# Reading an antibody interface, one design at a time

Our target is a fibronectin-binding protein from Rhodobacterales, or possibly one domain of it. The site we care about combines strands rich in aromatic side chains with loops rich in aspartate.

Here is the target: MRALLLSACLLATPLIAQENLNHEGSVGIAGRYTVEGINPDRSAYNGTLEMTQDGDLYRIVWTIAGQRYTGQGRLEGRVLTINWDGDSTPVVYVVMPNGALHGTWSDGYALERLQPQR

And here is our starting binder, an antibody Fv: VH: QVQLQESGAGLVKPSETLSLTCGVAGGSISNYSWSWIRQPPGKGLEWIGEIKRSRRTNYNPSLKSRVTISVDTSKSQFSLKLSSVTAADTAVYYCARVPERRFKARGFDYWGQGTLVTVSS VL: DIQMTQSPSILSASVGDRVTITCRASQSIYNGLAWYQQKPGKAPTLVIYDASNLQSGVPSRFSGTESGTEFTLTISSLQPDDFATYYCQQSYRGLSTFGQGTKLEIK

Computed backbone of the complex, before any changes:
């Protein structure tokens, strides 16, 4: 049972390398990611994500099980809030020091993790 | 096996409030999202709205000012209220379940059998 | 808002025929479309979700395809049980709209 849970990662990464991804303005989180998550019914899913940035606006395209979803939103501190085409409520991610994003959707009943591909 | 059953008054007077409940058997009501759909006799389907697991609601914009959807977890029921009804609200009313998956299997996978509500003076 | 135009309104066919039913969206809805079958006096049943995925328990003669804003339901070899009314449904950003329906009748 190797579920990708947001809460489990807090204790599994005791050391953060000093050269980890910094969080300076427009440099940092745009790019490509792998997607891993848990649905509200606890079933697992995976896919890919492409994120682009236009000023303060972030645009996302998810590809999950061959299906595309789009969204856009803003980064406030380390919290990225994305409105998306699959629902009227947002996906919310926390940007981790190592460059991963740990997030939730379905009003917090689902979990999702993004890992940088590069 | 999840089963849904609509219930409520089959006759409602104009200007009054249409009130229906959907009983949910064979599954958890609090872990899913739920929807109401209607079909006037001899006509097509019209989505009324949905209530999310979090209790947030999304309503058909054309009905939004008159619609309330709610959940009573203790009775394993969710409800529809439609205020200020007219003859145009005469329809078969269905309740349905909304799937809980990331790619959002966009469809209603379980439906009640439907109940006719007639708006007549 | 998003409008769904379903065609044809009525389709006459014989057992064994290949039939197609089309829905067009007024804007991109990506794969956010479902197909339902409804028999007289019964609730609709889900046939296809997310444009092309067959619902569990639905015969493999049913299929869905997508090209741009045009979505097609195909029944490859029509069976007696398939005579019914079919609806498409979009659910882009959590708001749903149904097509007006296609009645599939025996010729």
């Amino acid at each position: 049972m190797r579920a990708l849970l947001l809460s489990a990662c807090l204790l599994a990464t005791p050391l953060i390398a000093q050269e980890n991804l910094n969080h300076e303005g427009s440099v940092g989180i745009a790019g490509r990611y792998t997607v891993e998550g848990i649905n509200p019914d606890r079933s697992a899913y995976n896919g890919t994500l492409e994120m682009t940035q236009d000023g303060d606006l972030y645009r996302i395209v998810w590809t999950i099980a061959g299906q595309r979803y789009t969204g856009q939103g803003r980064l406030e501190g380390r919290v990225l809030t994305i409105n998306w085409d699959g629902d009227s409520t947002p996906v919310v991610y926390v940007v981790m020091p190592n460059g991963a994003l740990h997030g939730t959707w379905s009003d917090g009943y689902a979990l999702e993790r993004l890992q940088p591909q590069r | 096996q999840v089963q849904l059953q609509e219930s409520g008054a089959g006759l409602v007077k104009p200007s009054e409030t249409l009130s229906l409940t959907c009983g949910v058997a064979g599954g958890s009501i609090s872990n899913y999202s739920w929807s109401w759909i209607r079909q006037p006799p001899g006509k097509g389907l019209e989505w009324i709205g949905e209530i999310k697991r979090s209790r947030r609601t999304n309503y058909n914009p054309s009905l939004k000012s008159r619609v309330t959807i709610s959940v009573d977890t203790s009775k394993s029921q969710f409800s529809l209220k439609l205020s200020s009804v007219t003859a145009a609200d005469t329809a078969v009313y269905y309740c349905a379940r909304v799937p809980e998956r990331r790619f959002k299997a966009r469809g209603f996978d379980y439906w009640g059998q439907g109940t006719l509500v007639t708006v007549s003076s | 808002d998003i409008q769904m135009t379903q065609s044809p309104s009525i389709l006459s066919a014989s057992v064994g025929d290949r039939v197609t039913i089309t829905c067009r969206a007024s804007q991109s809805i990506y794969n956010g479309l479902a197909w339902y079958q409804q028999k007289p006096g019964k609730a609709p049943t889900l046939v296809i979700y997310d444009a092309s995925n067959l619902q569990s328990g639905v015969p493999s003669r049913f299929s869905g395809t997508e090209s741009g804003t045009e979505f097609t339901l195909t029944i490859s070899s029509l069976q007696p049980d398939d005579f019914a009314t079919y609806y498409c449904q979009q659910s882009y950003r959590g708001l749903s709209t149904f097509g007006q329906g296609t009645k599939l009748e025996i010729k």

Every structure I describe, and every shift in binding, comes from computation rather than experiment. H: and L: mark the binder's heavy and light chains, each numbered sequentially, and target residues have no prefix. Each design is compared with the best so far, which I call the template.

## 1. H:R56H/H:N58T

We begin in CDR-H2, where H:Arg56 rests against Thr89 and H:Asn58 hydrogen-bonds to Ser88. Placed in the template, H:R56H/H:N58T shifts predicted binding unfavorably. No reliable pose emerges, so I can only suggest that the shorter side chains miss that target loop. We keep the starting design.

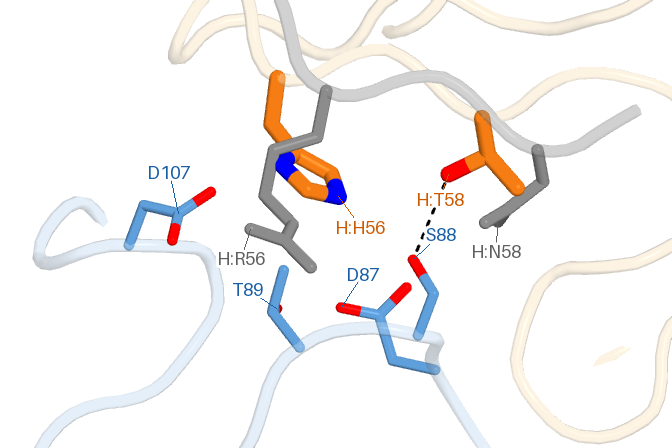
H:R56H/H:N58T, with old side chains in gray, new ones in orange, and target residues Asp87, Ser88, Thr89 and Asp107 in blue. Throughout, dashed lines are the polar contacts of just the one model drawn; some don't hold up in repeat predictions, and the text doesn't count them.

## 2. H:F103I

In CDR-H3, H:Phe103 lies against Ile64, Ala65 and Tyr69, and its backbone hydrogen-bonds to Tyr69. With H:F103I, the modelled association seems to deteriorate. The pose is uncertain, but a branched side chain may be a poor substitute for a flat ring.

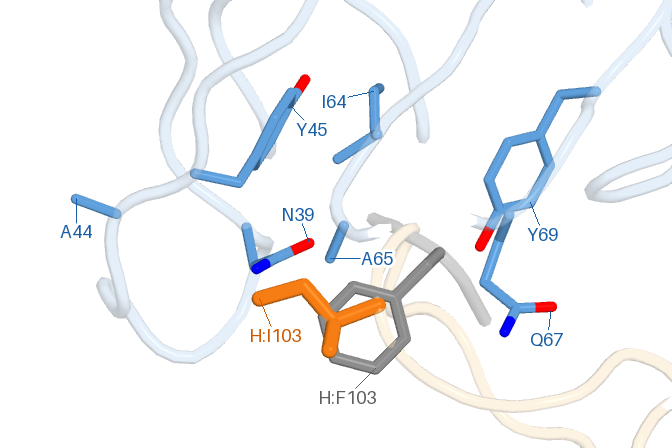
H:F103I beside Tyr45, Ile64, Ala65 and Tyr69.

## 3. H:F103N/L:N31S

Now the same ring becomes a small amide, while L:Asn31, which hydrogen-bonds to Gln67, becomes serine. The double substitution sharply reduces predicted affinity, leaving no trustworthy pose. A polar group probably suits the hydrophobic patch badly, though the light-chain mutation may contribute.

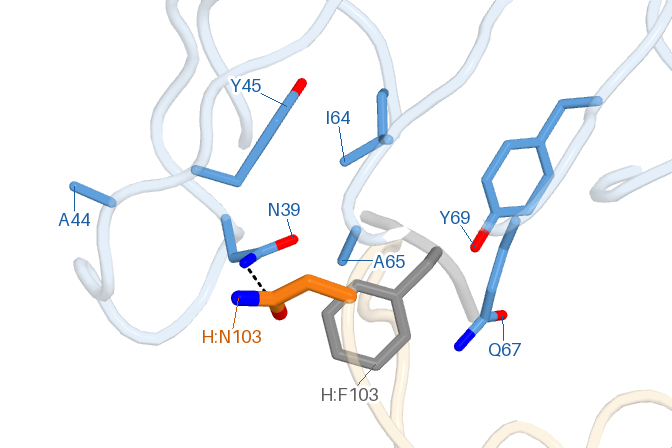
H:F103N beside Tyr45, Ile64, Gln67 and Tyr69.

## 4. H:R53P

Back in CDR-H2, we put proline in place of H:Arg53, which leans on Tyr109. Against the template, predicted binding comes out better. Proline keeps the Tyr109 contact, and H:Asn31 now reaches Pro40. Perhaps its constrained backbone holds the loop in a useful shape. We carry H:R53P forward.

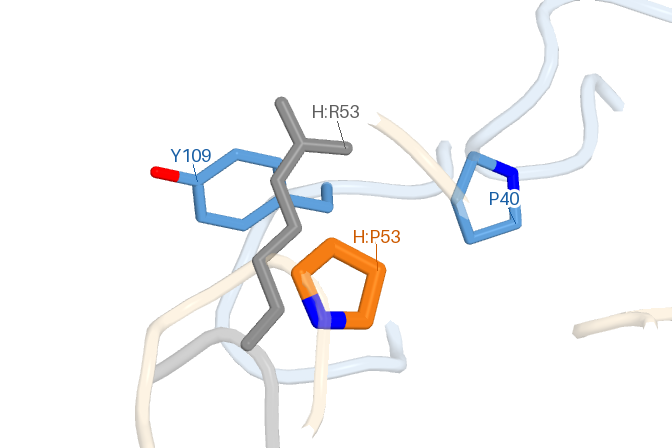
H:R53P beside Pro40 and Tyr109.

## 5. H:N31V/H:R101N

H:Asn31, in CDR-H1, touches Pro40, while H:Arg101, in CDR-H3, touches Asn39 and forms a salt bridge with Asp41. H:N31V/H:R101N renders the binder less potent in the prediction.

Valine contacts Pro40 and Asp41, but the new asparagine only grazes Asn39 and Trp105, and H:Lys104 loses its backbone hydrogen bond to Tyr69. A looser CDR-H3 may be responsible, though we cannot separate the mutations.

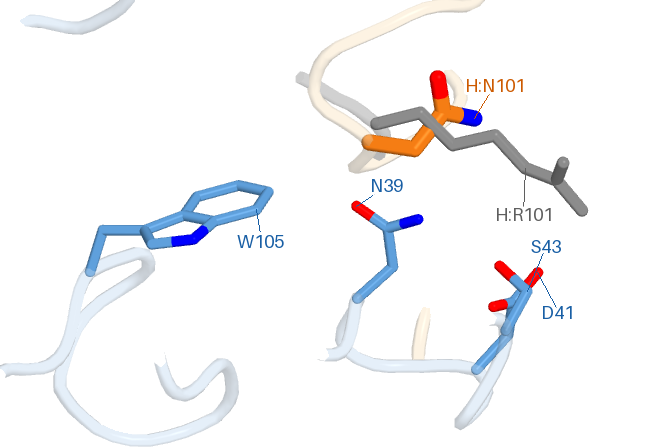
H:R101N among Asn39, Asp41, Ser43 and Trp105.

## 6. H:N31S/L:G32F

Here H:Asn31, on Pro40, becomes serine, and L:Gly32, a CDR-L1 residue with no steady target contact, becomes phenylalanine. When both are introduced, the computed complex is tighter.

Serine meets Asp41, and the new ring meets Trp84. The binder shifts, bringing H:Phe103 against Trp62 and Trp84, and H:Glu100 against Trp105. H:Glu50 escapes the like charge of Asp87, although the H:Lys52 salt bridge to Asp87 and the H:Asn58 bond to Ser88 disappear. Fuller aromatic packing plausibly outweighs those losses. Both mutations join the template.

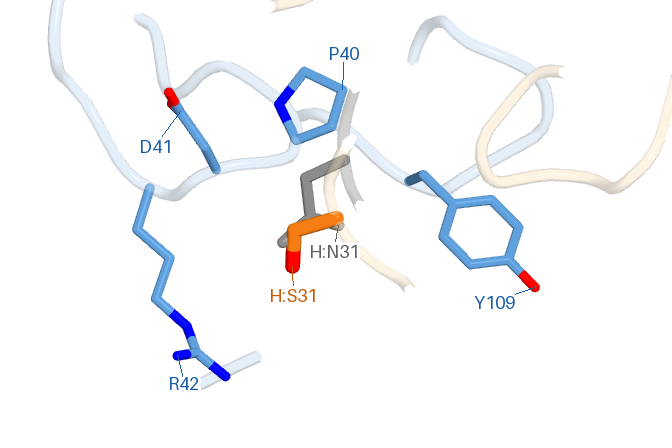
H:N31S near Pro40, Asp41, Arg42 and Tyr109.

## 7. H:S54R/H:F103Y

H:Ser54 hydrogen-bonds to Asp107 and touches Tyr109, and H:Phe103 now sits among Trp62, Ile64, Tyr69 and Trp84. In the template, H:S54R/H:F103Y shifts predicted binding very unfavorably. With no dependable pose, I can only guess that arginine crowds its neighbors or that tyrosine buries an unpartnered hydroxyl.

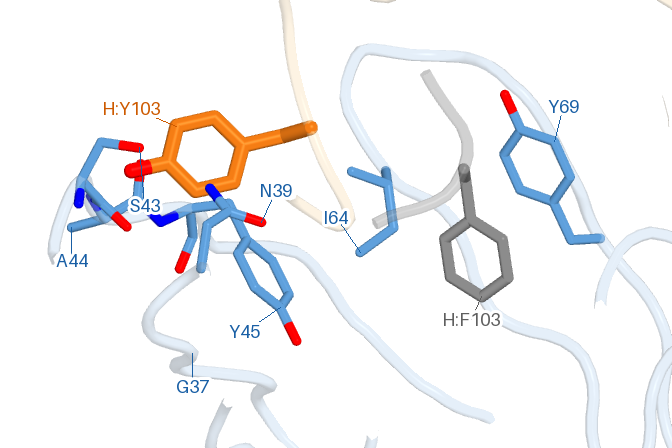
H:F103Y laid onto the template's pose, near Asn39, Tyr45, Ile64 and Tyr69.

## 8. H:F103R

What about a charge in that aromatic cluster? With H:F103R, the computed association seems to deteriorate severely. Arginine touches Ala65 and makes a backbone hydrogen bond to Gln67, abandoning the ring's partners. H:Glu100 also leaves Trp105, and L:Tyr30 leaves Tyr69. Gains elsewhere, including the restored H:Lys52 salt bridge, apparently cannot pay for that lost packing.

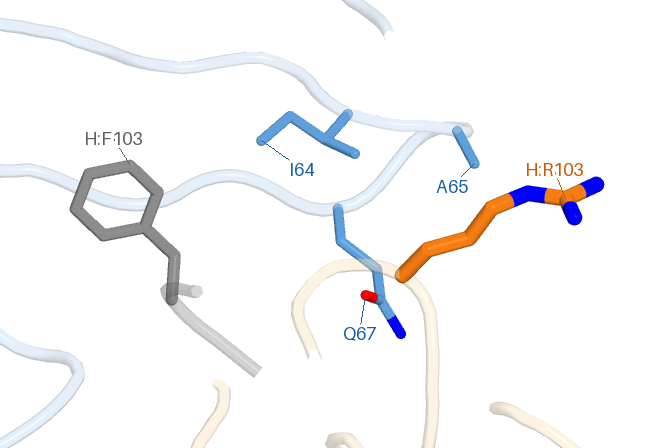
H:F103R near Ile64, Ala65 and Gln67, with the old binder laid onto the new pose.

## 9. H:F103M

Methionine offers the same cluster a flexible, hydrophobic side chain. The H:F103M substitution reduces predicted affinity. Methionine settles against Tyr45 and Ala65 instead, L:Tyr30 loses Tyr69 and Trp84, and both H:Glu50 and H:Glu100 approach the negative Asp87. I infer that this position needs shape as well as hydrophobicity.

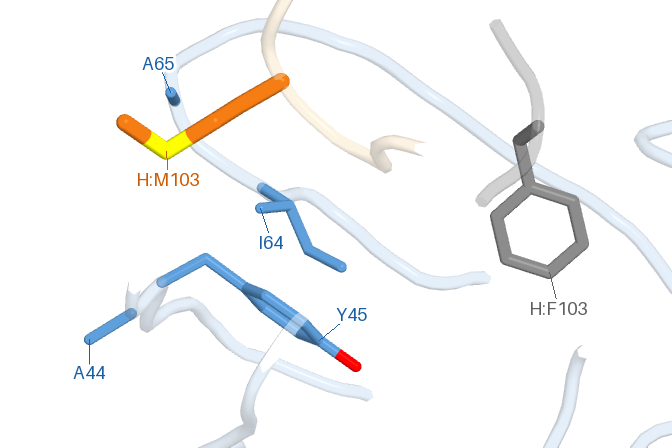
H:F103M near Tyr45, Ile64 and Ala65, with the old binder laid onto the new pose.

## 10. H:R56P

Next, proline replaces H:Arg56, which touches Thr89 and now forms a salt bridge with Asp107. Compared with the template, predicted binding is far worse. The binder cannot be placed confidently, but proline has no charge to offer Asp107 and may distort the backbone.

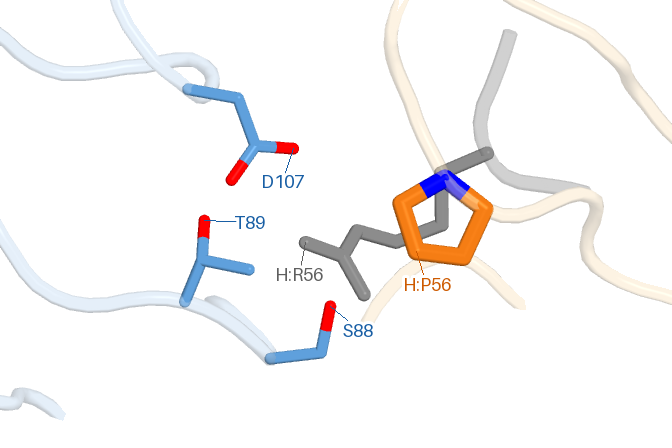
H:R56P laid onto the template's pose, beside Ser88, Thr89 and Asp107.

## 11. H:P53V/H:R102W

H:Pro53 rests on Tyr109. H:Arg102, in CDR-H3, lies against Tyr45 and Trp105, pairs with Asp87 and Glu112, and hydrogen-bonds through its backbone to Asn39. H:P53V/H:R102W is predicted to render the binder less potent.

Valine touches Pro40 and Tyr109. Tryptophan keeps the backbone bond and contacts Tyr45, Ile64, Ala65 and Tyr69, while H:Phe103 loses its packing against Tyr69. The missing salt bridges are a likely cost.

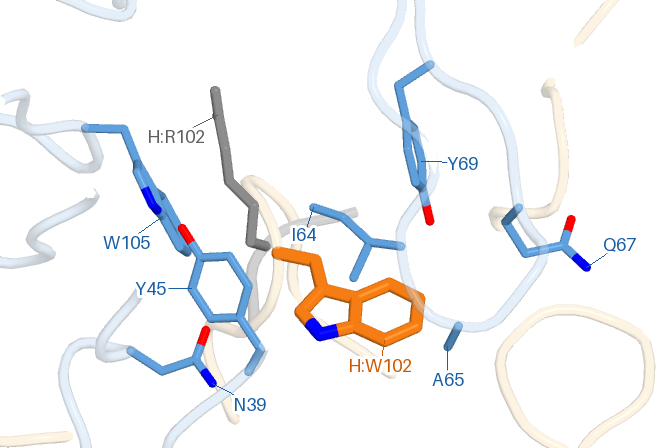
H:R102W among Asn39, Tyr45, Ile64, Tyr69 and Trp105.

## 12. H:S31M/L:R93P

H:Ser31 touches Asp41. L:Arg93, in CDR-L3, hydrogen-bonds to the backbone of Asp85 and Gly86 and forms a salt bridge with Asp85. When H:S31M/L:R93P is introduced, the modelled complex is about as tight as before. Methionine keeps Asp41, and proline lies against Trp84 and Asp87, perhaps trading polar bonds for packing. The template stays.

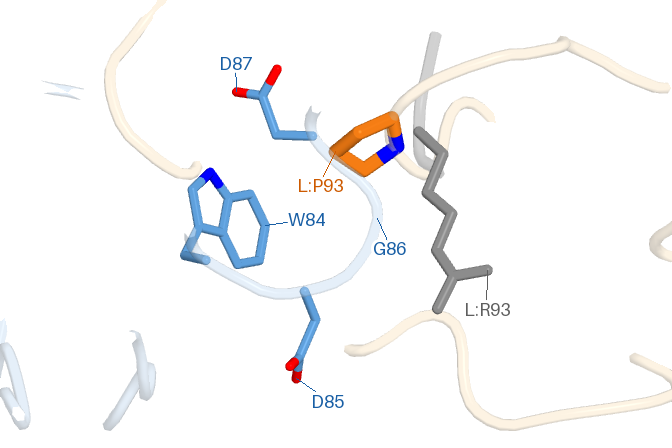
L:R93P beside Trp84, Asp85, Gly86 and Asp87.

## 13. H:S31H/H:R102F

We return to H:Ser31, on Asp41, and H:Arg102, paired with Asp87 and Glu112. Placing H:S31H/H:R102F in the template shifts computed binding unfavorably.

Histidine bonds to the Pro40 backbone and touches Arg42. Phenylalanine nestles among Tyr45, Trp62, Ile64, Tyr69, Trp84 and Trp105, but the salt bridges are gone, and L:Tyr30 loses Tyr69 and Trp84. Even generous packing seems unable to replace the charge, although neither H:Arg102 mutation is tested alone.

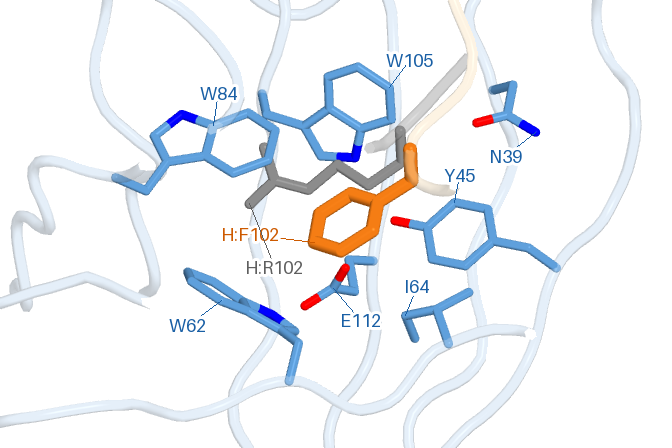
H:R102F among Tyr45, Trp62, Trp84, Trp105 and Glu112.

## 14. L:Y92H

L:Tyr92, in CDR-L3, covers Asp85 and Gly86. With L:Y92H, the predicted association seems to hold. Histidine touches Asp85 and hydrogen-bonds to its backbone, while H:Glu100 loses Trp105. The gains and losses may cancel, and we keep the template.

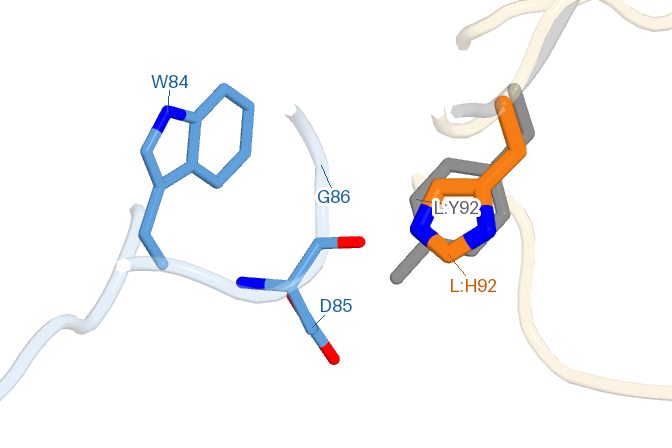
L:Y92H beside Trp84, Asp85 and Gly86.

## 15. H:S54F/H:F103V

This design enlarges H:Ser54, the partner of Asp107, and shrinks H:Phe103 in the aromatic cluster. The paired substitution greatly reduces predicted affinity. There is no convincing pose to inspect, but losing the serine hydroxyl or the ring at H:103 could explain it.

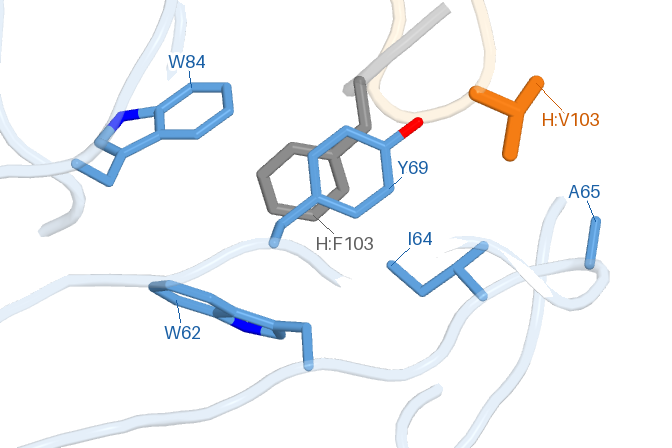
H:F103V among Trp62, Ile64, Ala65, Tyr69 and Trp84.

## 16. H:R101K/H:F103L

Lysine replaces H:Arg101, which contacts Asn39, Asp41 and Ser43, and leucine replaces H:Phe103 in its cluster. Relative to the template, expected binding is much worse.

Lysine retains Asn39 and the Asp41 salt bridge, though not Ser43. Leucine lies against Tyr45, Ile64 and Ala65, the binder shifts, and L:Tyr30 loses Tyr69 and Trp84. The resemblance to H:F103M makes me suspect the missing ring.

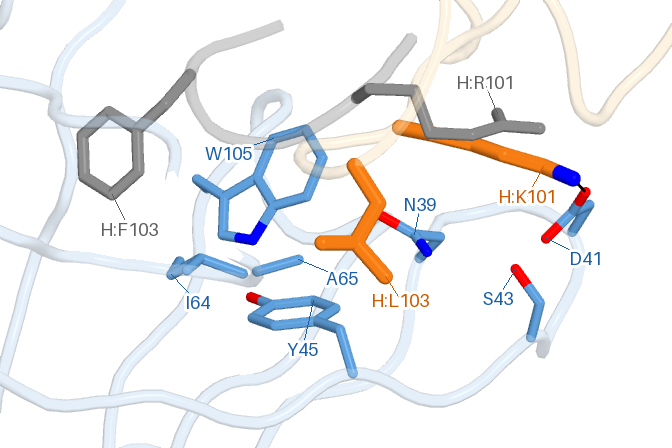
H:R101K/H:F103L near Asn39, Asp41, Tyr45 and Ile64, with the old binder laid onto the new pose.

## 17. H:R101L/L:Y92W

H:Arg101 touches Asn39 and makes polar bonds to Asp41 and Ser43, while L:Tyr92 covers Asp85 and Gly86. H:R101L/L:Y92W renders the binder more potent in the prediction.

Leucine keeps only Asn39, whereas tryptophan retains tyrosine's partners and adds Trp84. The larger ring may supply the gain, but no design isolates it. Both mutations enter the template.

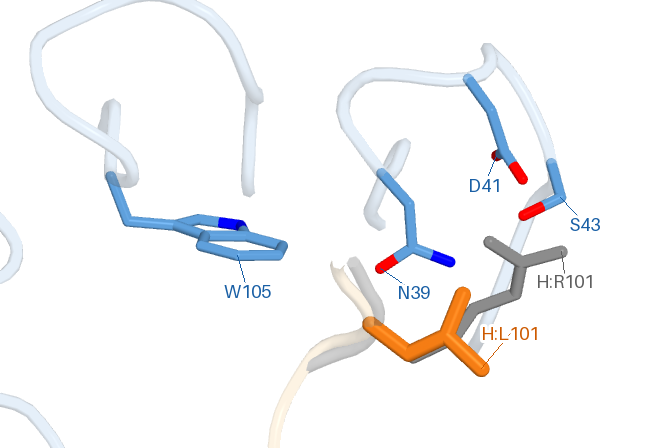
H:R101L among Asn39, Asp41, Ser43 and Trp105.

## What this target wants

Design 17 is our best, with far better predicted binding than the start and a confidently modelled interface. It carries H:N31S/H:R53P/H:R101L/L:G32F/L:Y92W.

Here is its sequence: VH: QVQLQESGAGLVKPSETLSLTCGVAGGSISSYSWSWIRQPPGKGLEWIGEIKPSRRTNYNPSLKSRVTISVDTSKSQFSLKLSSVTAADTAVYYCARVPELRFKARGFDYWGQGTLVTVSS VL: DIQMTQSPSILSASVGDRVTITCRASQSIYNFLAWYQQKPGKAPTLVIYDASNLQSGVPSRFSGTESGTEFTLTISSLQPDDFATYYCQQSWRGLSTFGQGTKLEIK

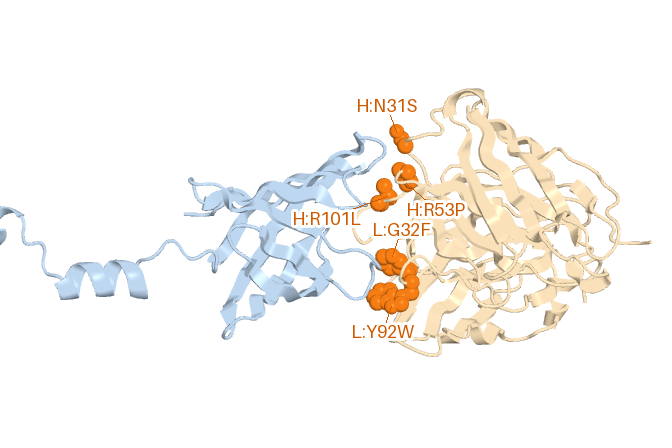
The whole final complex, with the target pale blue, the binder pale orange, and side chains that differ from the start as orange spheres.

The predictions favor an interface built around CDR-H3: phenylalanine at H:103 against Trp62, Ile64, Tyr69 and Trp84, and arginine at H:102 reaching Asp87 and Glu112. Around Trp84 they favor light-chain aromatics, namely L:Tyr30, L:Phe32 and L:Trp92, although the latter two each arrive with another mutation. In CDR-H2 they favor H:Pro53 on Tyr109, with H:Ser54 and H:Arg56 engaging Asp107.

Positions H:31 and L:93 look more forgiving, and H:101 can do without its charge. What the predictions discourage is replacing H:Arg102 with an aromatic, putting proline at H:56 and, most consistently, giving up H:Phe103, even for another hydrophobic side chain.